The target was bacterial ribosome hibernation promoting factor.

Target sequence: MLKIRTGGQVKVVVKNFKLTAAFEKHVHSKMDSIEKTFSLTDVTITVSREKTSSTAQFLGRETHGATVKIRCSAPDAYAAVDKLRNLCKEKFARIKEKQSSKRRTAEVIPEPPKERIIKMRVSPMSRQEATDKMTSRNYNFWLFVDRESGIFTALYRKENGEMAVAHPVFDE

Starting minibinder sequence: NNSYYLRIKVDLSEKDRLFAVLPLLDDIHYDIYGADVDLTLYPDGEATFESDSKETIEKFREFIDQLIDQMEEQ

Predicted complex (target, then binder):
């Protein structure tokens, strides 16, 4: 169940557990300083309780318009938010010093050859046609416009073999 | 801590649509493998993906390659 409460610029969404006033206060107490320090907008914190852990996700925008998405896991929801706050603090500090984010030593995975500028092209097809294409190419997912619904759709296969669909959210 | 990075640049005329797809690919990757990348989408069309795990970044690069290949095929 999706639940949203308003009370500032930070939105808190919970999945698979009840959003209590105590937990909402915890999220705000951890995230308010990050939001103010880096002048963030459109911040959404999504927390999901799963079988053995909880995940916390940050989605937000910094002053110069960059959008950041960070997710982490911890044994419980409170711990997940604490961990998320620290990750966000580190990430936004690096973005604020964009050139300095390249000073950290990292093993560089081979990037695609120079900048690749592509056009978004997706074809209408049925889910069965998309399944056949994904399978024949041994791809992890297939993007298409579902001919029956007209909706931009991603089809993918989970590790257990189960097929799933997902839809991007387009800004307007 | 060591960090592993992947960077791409998208066509500005397609930025809004591709930037809706890239977070979706991260969600799909997470659903499949239980690990995801930190995603930063800049207004100039640069997208960066970061992880503490080399394996995670290598697997996510495969997703990006598949995205690009699919766009060129269609």
């Amino acid at each position: 169940m999706l639940k949203i409460r308003t009370g500032g610029q930070v939105k808190v969404v919970v999945k698979n557990f009840k959003l209590t006033a105590a937990f909402e206060k915890h999220v705000h107490s951890k995230m308010d300083s990050i939001e103010k320090t880096f002048s963030l907008t459109d911040v959404t914190i999504t927390v999901s309780r799963e079988k053995t852990s909880s995940t916390a996700q940050f989605l937000g925008r910094e002053t110069h318009g960059a959008t950041v998405k960070i997710r982490c896991s911890a044994p419980d929801a409170y711990a997940a938010v604490d961990k998320l706050r620290n990750l966000c603090k580190e990430k936004f500090a690096r973005i604020k010093e964009k050139q300095s984010s390249k000073r950290r030593t990292a093993e560089v995975i081979p990037e695609p050859p120079k900048e690749r500028i592509i056009k978004m092209r997706v074809s209408p097809m049925s889910r069965q046609e998309a399944t056949d294409k994904m399978t024949s190419r041994n791809y992890n997912f297939w993007l298409f416009v579902d001919r029956e619904s007209g909706i931009f759709t991603a089809l993918y296969r989970k590790e257990n073999g189960e097929m799933a669909v997902a839809h991007p959210v387009f800004d307007e | 801590n060591n960090s592993y990075y992947l960077r791409i640049k998208v066509d500005l005329s397609e930025k809004d649509r591709l930037f809706a797809v890239l977070p979706l690919l991260d969600d799909i990757h997470y659903d499949i493998y239980g690990a995801d990348v930190d995603l930063t989408l800049y207004p100039d069309g640069e997208a960066t993906f970061e992880s503490d795990s080399k394996e995670t970044i290598e697997k996510f690069r495969e997703f990006i390659d598949q995205l690009i290949d699919q766009m060129e095929e269609q």

All structures and binding outcomes here were predicted computationally, and none was measured.

## Mutant 1

The binder received Leu6→Phe, Asp26→Gly, Leu39→Glu and Asp69→Glu. Asp26 had formed a salt bridge with target Lys69, which Leu39 met through packing and backbone hydrogen bonding. Leu6 and Asp69 had grazed target Pro112 and Tyr139, respectively. As a result of these mutations, predicted affinity fell sharply. The complex could not be modelled reliably, so no contacts explained the loss.

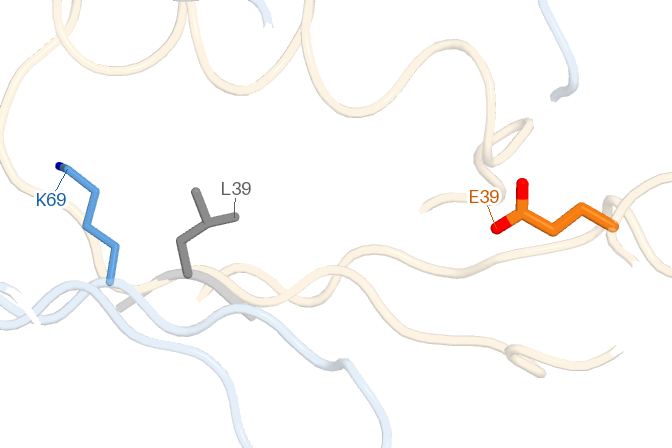
Leu39→Glu near target Lys69, overlaid on the baseline pose, with the old side chain gray, the new one orange and the target blue. The close-ups each come from a single predicted structure, whose polar contacts are dashed; some don't hold up in repeat predictions, and the text doesn't count them.

## Mutant 2

This mutant combined Val10→Ile, Glu14→Ala, Asp44→Ser and Glu50→Tyr. Val10 had brushed target Arg116 and Ile117, Glu14 had rested on target Lys119 and Met120, and Asp44 had no lasting contact. Glu50 had formed salt bridges with target Lys91 and Arg94. The mutant was predicted to engage the target less strongly than the baseline, still the starting design. Ile10 reached target Ile118 and Ala14 kept its packing, but Tyr50 only grazed target Lys91. The lost charge pairs may have outweighed the gains.

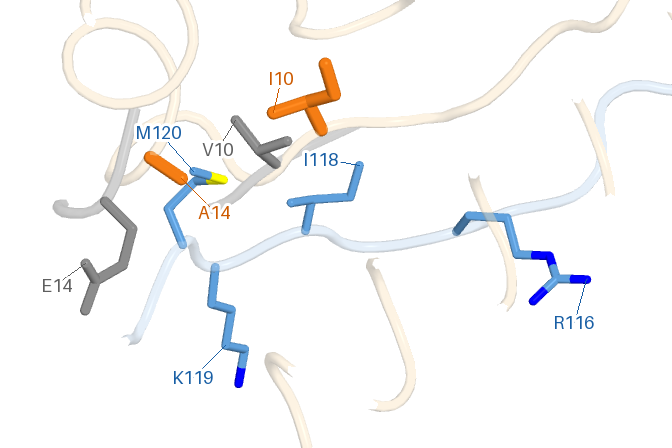
Glu14→Ala and Val10→Ile with target Arg116, Ile118, Lys119 and Met120.

## Mutant 3

Arg17→Trp replaced a first-helix residue that lay against target Met120. Within the binder, this change greatly decreased predicted affinity. Trp17 still touched that methionine, but binder Leu18 no longer did. Exchanging a flexible, charged side chain for a hydrophobic one may have disturbed how the helix sat.

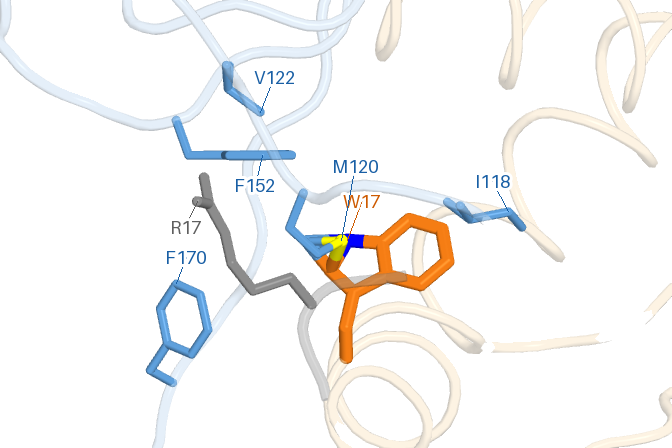
Arg17→Trp with target Met120, Phe152 and Phe170.

## Mutant 4

Phe63→Leu altered a second-helix residue resting on target Asn140 and Phe141. The mutant's affinity was estimated to be close to that of the baseline, and it was not kept. Leucine retained both partners, suggesting that this contact did not need an aromatic ring.

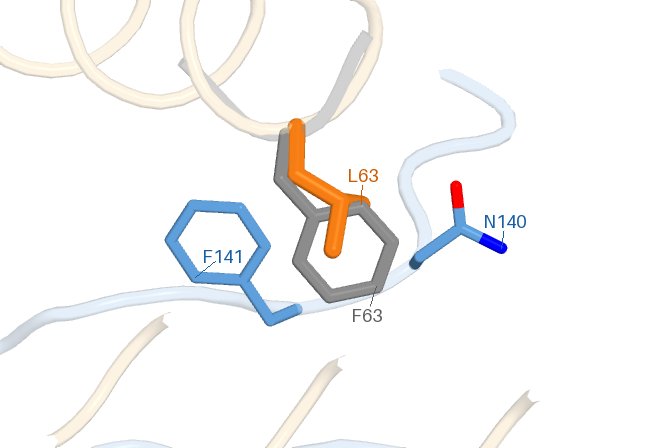
Phe63→Leu beside target Asn140 and Phe141.

## Mutant 5

The mutations were Glu14→Gln, Tyr30→Glu, Leu41→Tyr and Gln74→Ile. Glu14 had touched target Lys119 and Met120, Tyr30 target Arg71, and Leu41 target Thr67. The terminal Gln74 had packed against target Arg121 and Val122 and hydrogen-bonded to target Ser123 and Leu143. With these changes, computed affinity dropped steeply. The first three positions kept their partners, and Glu30 added a salt bridge, but Ile74 made no stable contact. Isoleucine's side chain cannot hydrogen-bond, so a released C-terminus was a plausible cause.

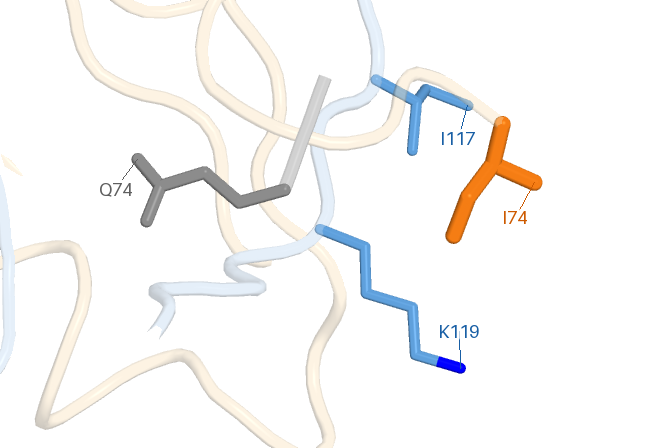
Gln74→Ile with target Ile117 and Lys119, the old binder overlaid on the new pose.

## Mutant 6

This binder carried Ser13→Arg, Val21→Met, Leu24→Tyr and Leu67→Ile. In the first helix, Val21 had touched target Met120 and Phe152, and Leu24 target Ala166, His167 and Pro168. Leu67 had skimmed target Phe141 and Leu143, while Ser13 lacked a regular partner. The mutant was modelled as binding less strongly than the baseline. Ile67 packed more closely, but Met21 and Tyr24 shifted their contacts toward target Pro168 through Phe170, and binder Glu14 lost its packing. The larger side chains may have displaced the helix.

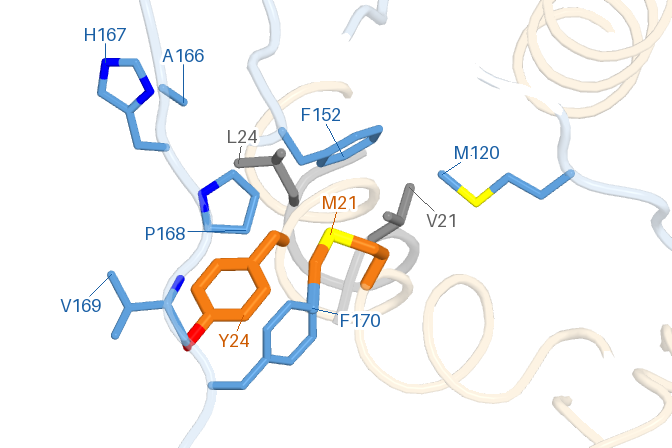
Val21→Met and Leu24→Tyr with target Phe152, Pro168, Val169 and Phe170.

## Mutant 7

Asp11→Asn, Leu24→Asp, Asp31→Tyr and Leu39→Phe came together. Asp11 had touched target Ile117, Leu24 target Ala166 through Pro168, and Leu39 target Lys69. Asp31 had hydrogen-bonded to target Tyr156 and paired with target Lys158. The changes greatly reduced the binder's expected affinity. Phe39 preserved its contacts, but Asn11 loosened, Tyr31 lost both polar interactions, and Asp24 packed less despite a new hydrogen bond to target Val169. Removing a paired charge and putting another on a largely nonpolar patch could both have hurt.

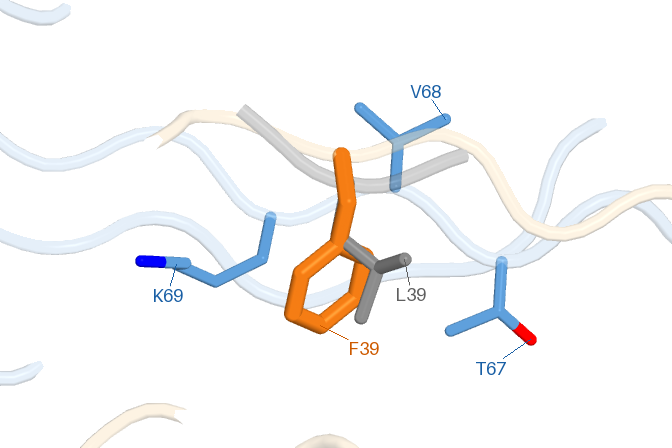
Leu39→Phe alongside target Thr67, Val68 and Lys69.

## Mutant 8

The binder received Lys9→Arg, Tyr30→Phe, Thr40→Ile and Asp69→Glu. Lys9 had lightly touched target Glu115 through Ile117, and Asp69 target Tyr139. Tyr30 had leaned on target Arg71, while Thr40, in the second strand, had hydrogen-bonded to target Lys91 and touched target Ile95. Affinity was estimated to be higher than that of the baseline, and this mutant became the new baseline.

Arg9 formed a salt bridge with target Glu115, and Glu69 hydrogen-bonded to target Tyr139. Phe30 added contact with target Thr55, and Ile40 nestled against target Val68, Lys91 and Ile95. Longer polar reach and better nonpolar packing probably helped, though no mutation was isolated.

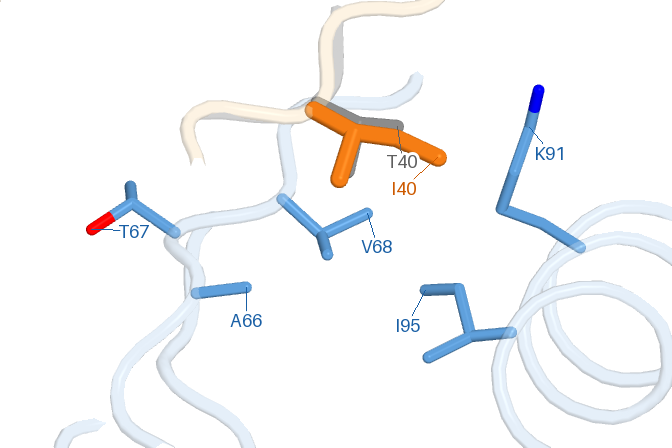
Thr40→Ile among target Val68, Lys91 and Ile95.

## Mutant 9

Pro23→Glu changed a first-helix residue whose backbone hydrogen-bonded to target Lys69. As a result, predicted affinity increased, and the mutation joined the baseline. Glu23 kept that bond. Farther away, binder Ile8 and Arg9 gained packing and backbone pairing around target Ile117 and Ile118, while binder Asp11 and Glu14 lost some contacts. Removing proline may have relaxed the helix, and an acid should suit the nearby lysine, but the local contacts did not explain the gain.

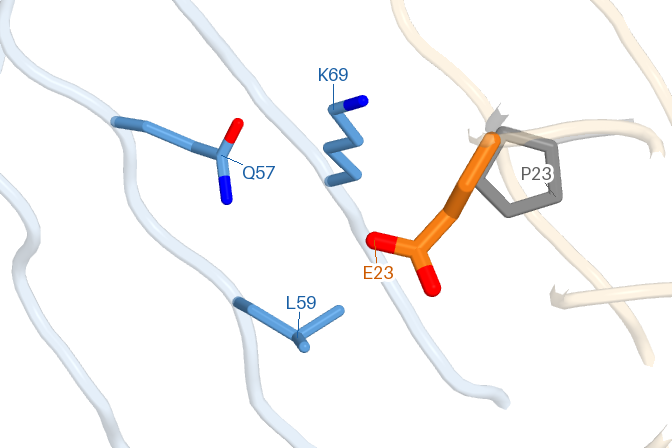
Pro23→Glu with target Gln57, Leu59 and Lys69.

## Mutant 10

Asn1→His changed the binder's N-terminus, which had no persistent target contact. The mutant was predicted to engage the target about as strongly as the baseline and was not adopted. Histidine found no partner either, which probably explained the indifference.

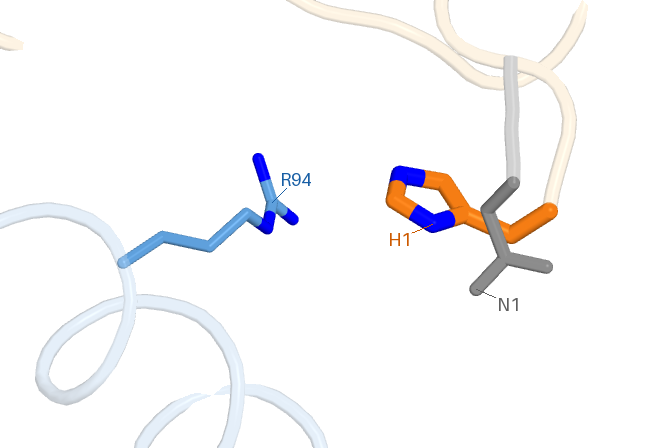
Asn1→His with target Arg94.

## Mutant 11

Leu18→Ile, Phe19→Tyr, Val21→Ile and Leu24→Phe all lay in the first helix. Leu18 had touched target Ile118 through Met120, and Phe19 target Leu59 and Thr67. Val21 had met target Met120, Phe152 and Phe170, and Leu24 target Ala154 and Ala166 through Pro168. These changes sharply decreased the binder's modelled affinity. Tyr19 kept its partners and Phe24 added target Phe152, but Ile18 disengaged and Ile21 retained only target Phe170. Binder Arg9 also lost its backbone pairing. This surface apparently required particular shapes as well as hydrophobicity.

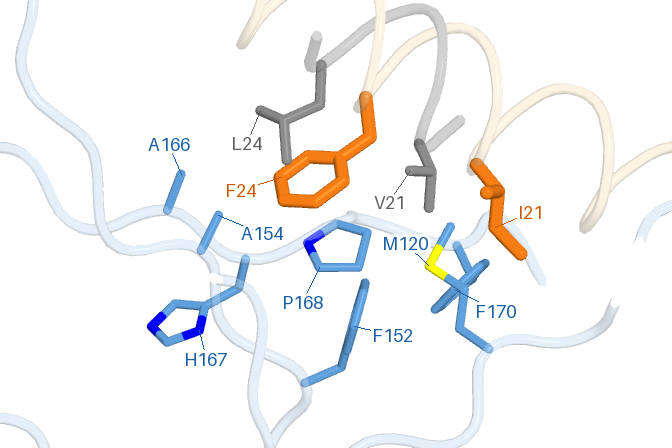
Leu24→Phe and Val21→Ile with target Met120, Phe152, Pro168 and Phe170.

## Mutant 12

This mutant combined Val10→Ser, Glu50→Thr, Glu73→Ile and Gln74→Ser. Val10 had grazed target Ile117 and Ile118. Glu50 had paired with target Lys91 and Arg94, Glu73 with target Arg137, and Gln74 had hydrogen-bonded to target Ser123 and Leu143. Affinity was estimated to be far below that of the baseline. Those salt bridges and hydrogen bonds disappeared, probably because the replacements were shorter and uncharged. A new salt bridge from binder Glu23 to target Lys69 evidently did not compensate.

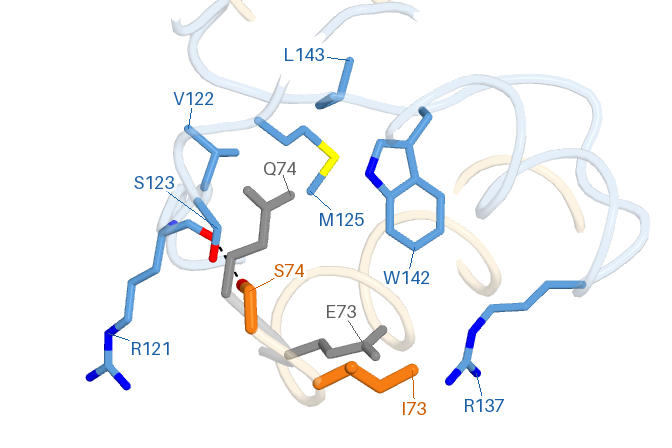
Gln74→Ser and Glu73→Ile with target Ser123, Arg137 and Leu143.

## Mutant 13

Arg7→Met removed a first-strand positive charge that sat near the similarly charged target Lys98. Predicted affinity held about level, and the baseline stayed unchanged. Met7 only brushed target Pro112, and binder Glu50 lost its salt bridge to target Arg94. That loss may have offset any relief from repulsion.

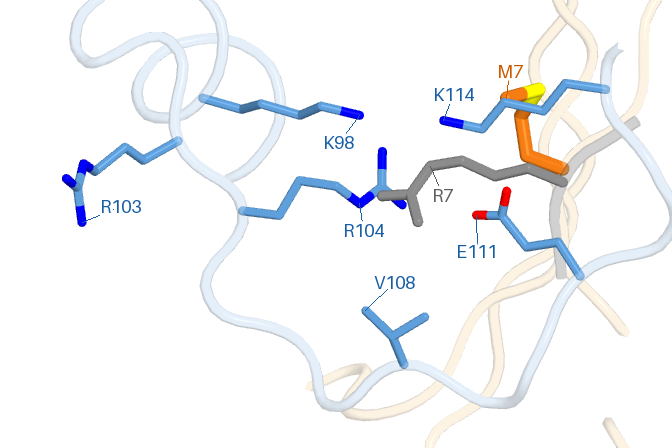
Arg7→Met with target Lys98, Arg104 and Glu111.

## Mutant 14

The mutations were Asn2→Ile, Arg9→Ile, Arg17→Met and Leu39→Pro. Arg9 had formed a salt bridge with target Glu115, touched target Ile117 and paired backbones with target Ile118. Arg17 had rested on target Met120 and Phe170, Leu39 had paired backbones with target Lys69, and Asn2 had no regular partner. Together they lowered computed affinity substantially. Met17 and Pro39 kept their partners, but Ile9 merely packed against target Glu115, and binder Asp11 also lost its backbone bond to target Ile118. Unravelling of this pairing was a likely contributor.

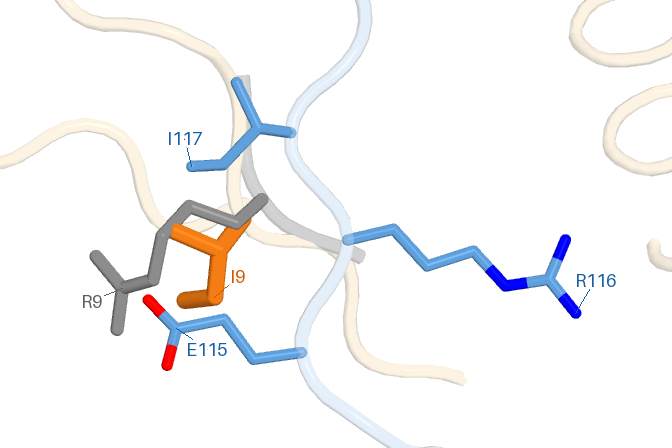
Arg9→Ile beside target Glu115, Arg116 and Ile117.

## Mutant 15

This binder carried Leu39→Pro, Glu46→Gln, Glu50→Asp and Glu73→Asp. Leu39 had bonded to the backbone of target Lys69, and Glu46 had no lasting contact. Glu50 had paired with target Lys91 and Arg94, and Glu73 with target Arg137. The mutant was expected to bind less strongly than the baseline. Pro39 and Asp73 retained their interactions, but Asp50 switched to target Lys98, and binder Arg9, Glu14 and Leu18 lost some packing. The shorter acid at position 50, or proline straining the strand, may have shifted the binder.

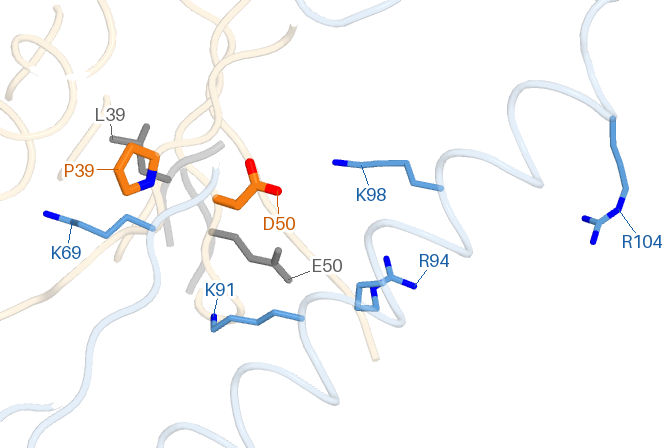
Leu39→Pro and Glu50→Asp with target Lys69, Lys91, Arg94 and Lys98.

## Mutant 16

Arg9→Gln, Ile28→Leu, Pro43→Gln and Leu67→Pro came together. Arg9 had engaged target Glu115, Ile117 and Ile118, while Ile28 had touched target Tyr156, Pro43 target Gly65, and Leu67 target Ile118. These changes greatly decreased the binder's predicted affinity. Leu28 and Gln43 gained contacts, and Pro67 moved onto target Met120, Phe141 and Leu143. Gln9 made only glancing contacts, and binder Asp11 lost its backbone pairing. Both the loss of Arg9 and a proline within the second helix were plausible causes.

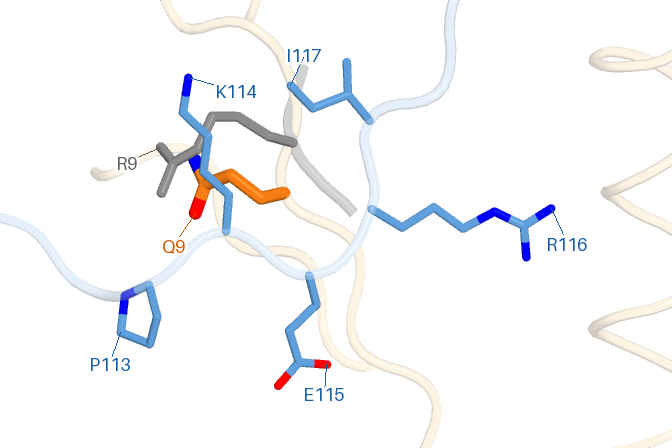
Arg9→Gln near target Lys114, Glu115, Arg116 and Ile117.

## Mutant 17

His29→Phe altered a first-helix residue without a consistent target partner. Affinity was estimated to be near that of the baseline, and the mutation was not kept. Phe29 likewise stayed off the target, which probably accounted for the result, although binder Leu24 lost contact with target Ala154.

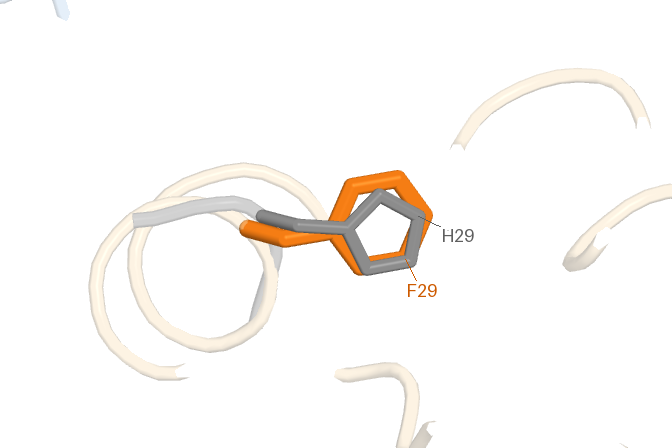
His29→Phe, with no target residue near enough to draw.

## Final design

The best design was mutant 9, which carried Lys9→Arg, Pro23→Glu, Tyr30→Phe, Thr40→Ile and Asp69→Glu. It was predicted to bind far better than the starting design, with a confidently modelled interface.

Final sequence: NNSYYLRIRVDLSEKDRLFAVLELLDDIHFDIYGADVDLILYPDGEATFESDSKETIEKFREFIDQLIEQMEEQ

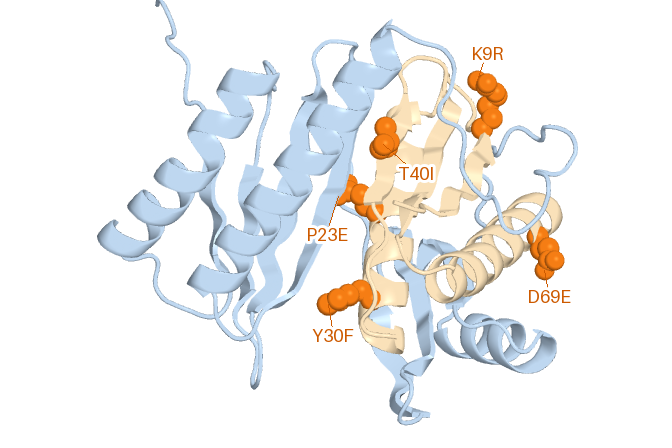
The final complex, with the target pale blue, the binder pale orange and the side chains that differ from the start as orange spheres.

## What the predictions favored

The predictions favored backbone pairing from binder Arg9 and Asp11 to target Ile118, and from binder Leu39 and Leu41 to target Lys69 and Thr67. In the first helix, they favored the aliphatic Leu18, Val21 and Leu24 against the target surface around Met120, Phe152 and Pro168. Glutamate in place of binder Pro23 was the only gain isolated. Arg9, the nonpolar Phe30 and Ile40, and Glu69 were supported as a group.

The preferred binder met the target's basic residues with acids: Asp26, Asp27 and Asp36 near target Lys69 and Arg71, Asp31 at target Lys158, Glu50 at target Lys91 and Arg94, and Glu73 at target Arg137. Binder Gln66, Gln70 and Gln74 supplied hydrogen bonds to the target backbone. The substitutions tried at binder positions 1, 7, 29 and 63 made little predicted difference.

The predictions argued directly against tryptophan at binder position 17. With less certainty, because the mutations came in groups, they also argued against reshaping the first helix's hydrophobic face, removing paired acids, shortening Arg9 or Gln74, and putting proline into a strand or helix.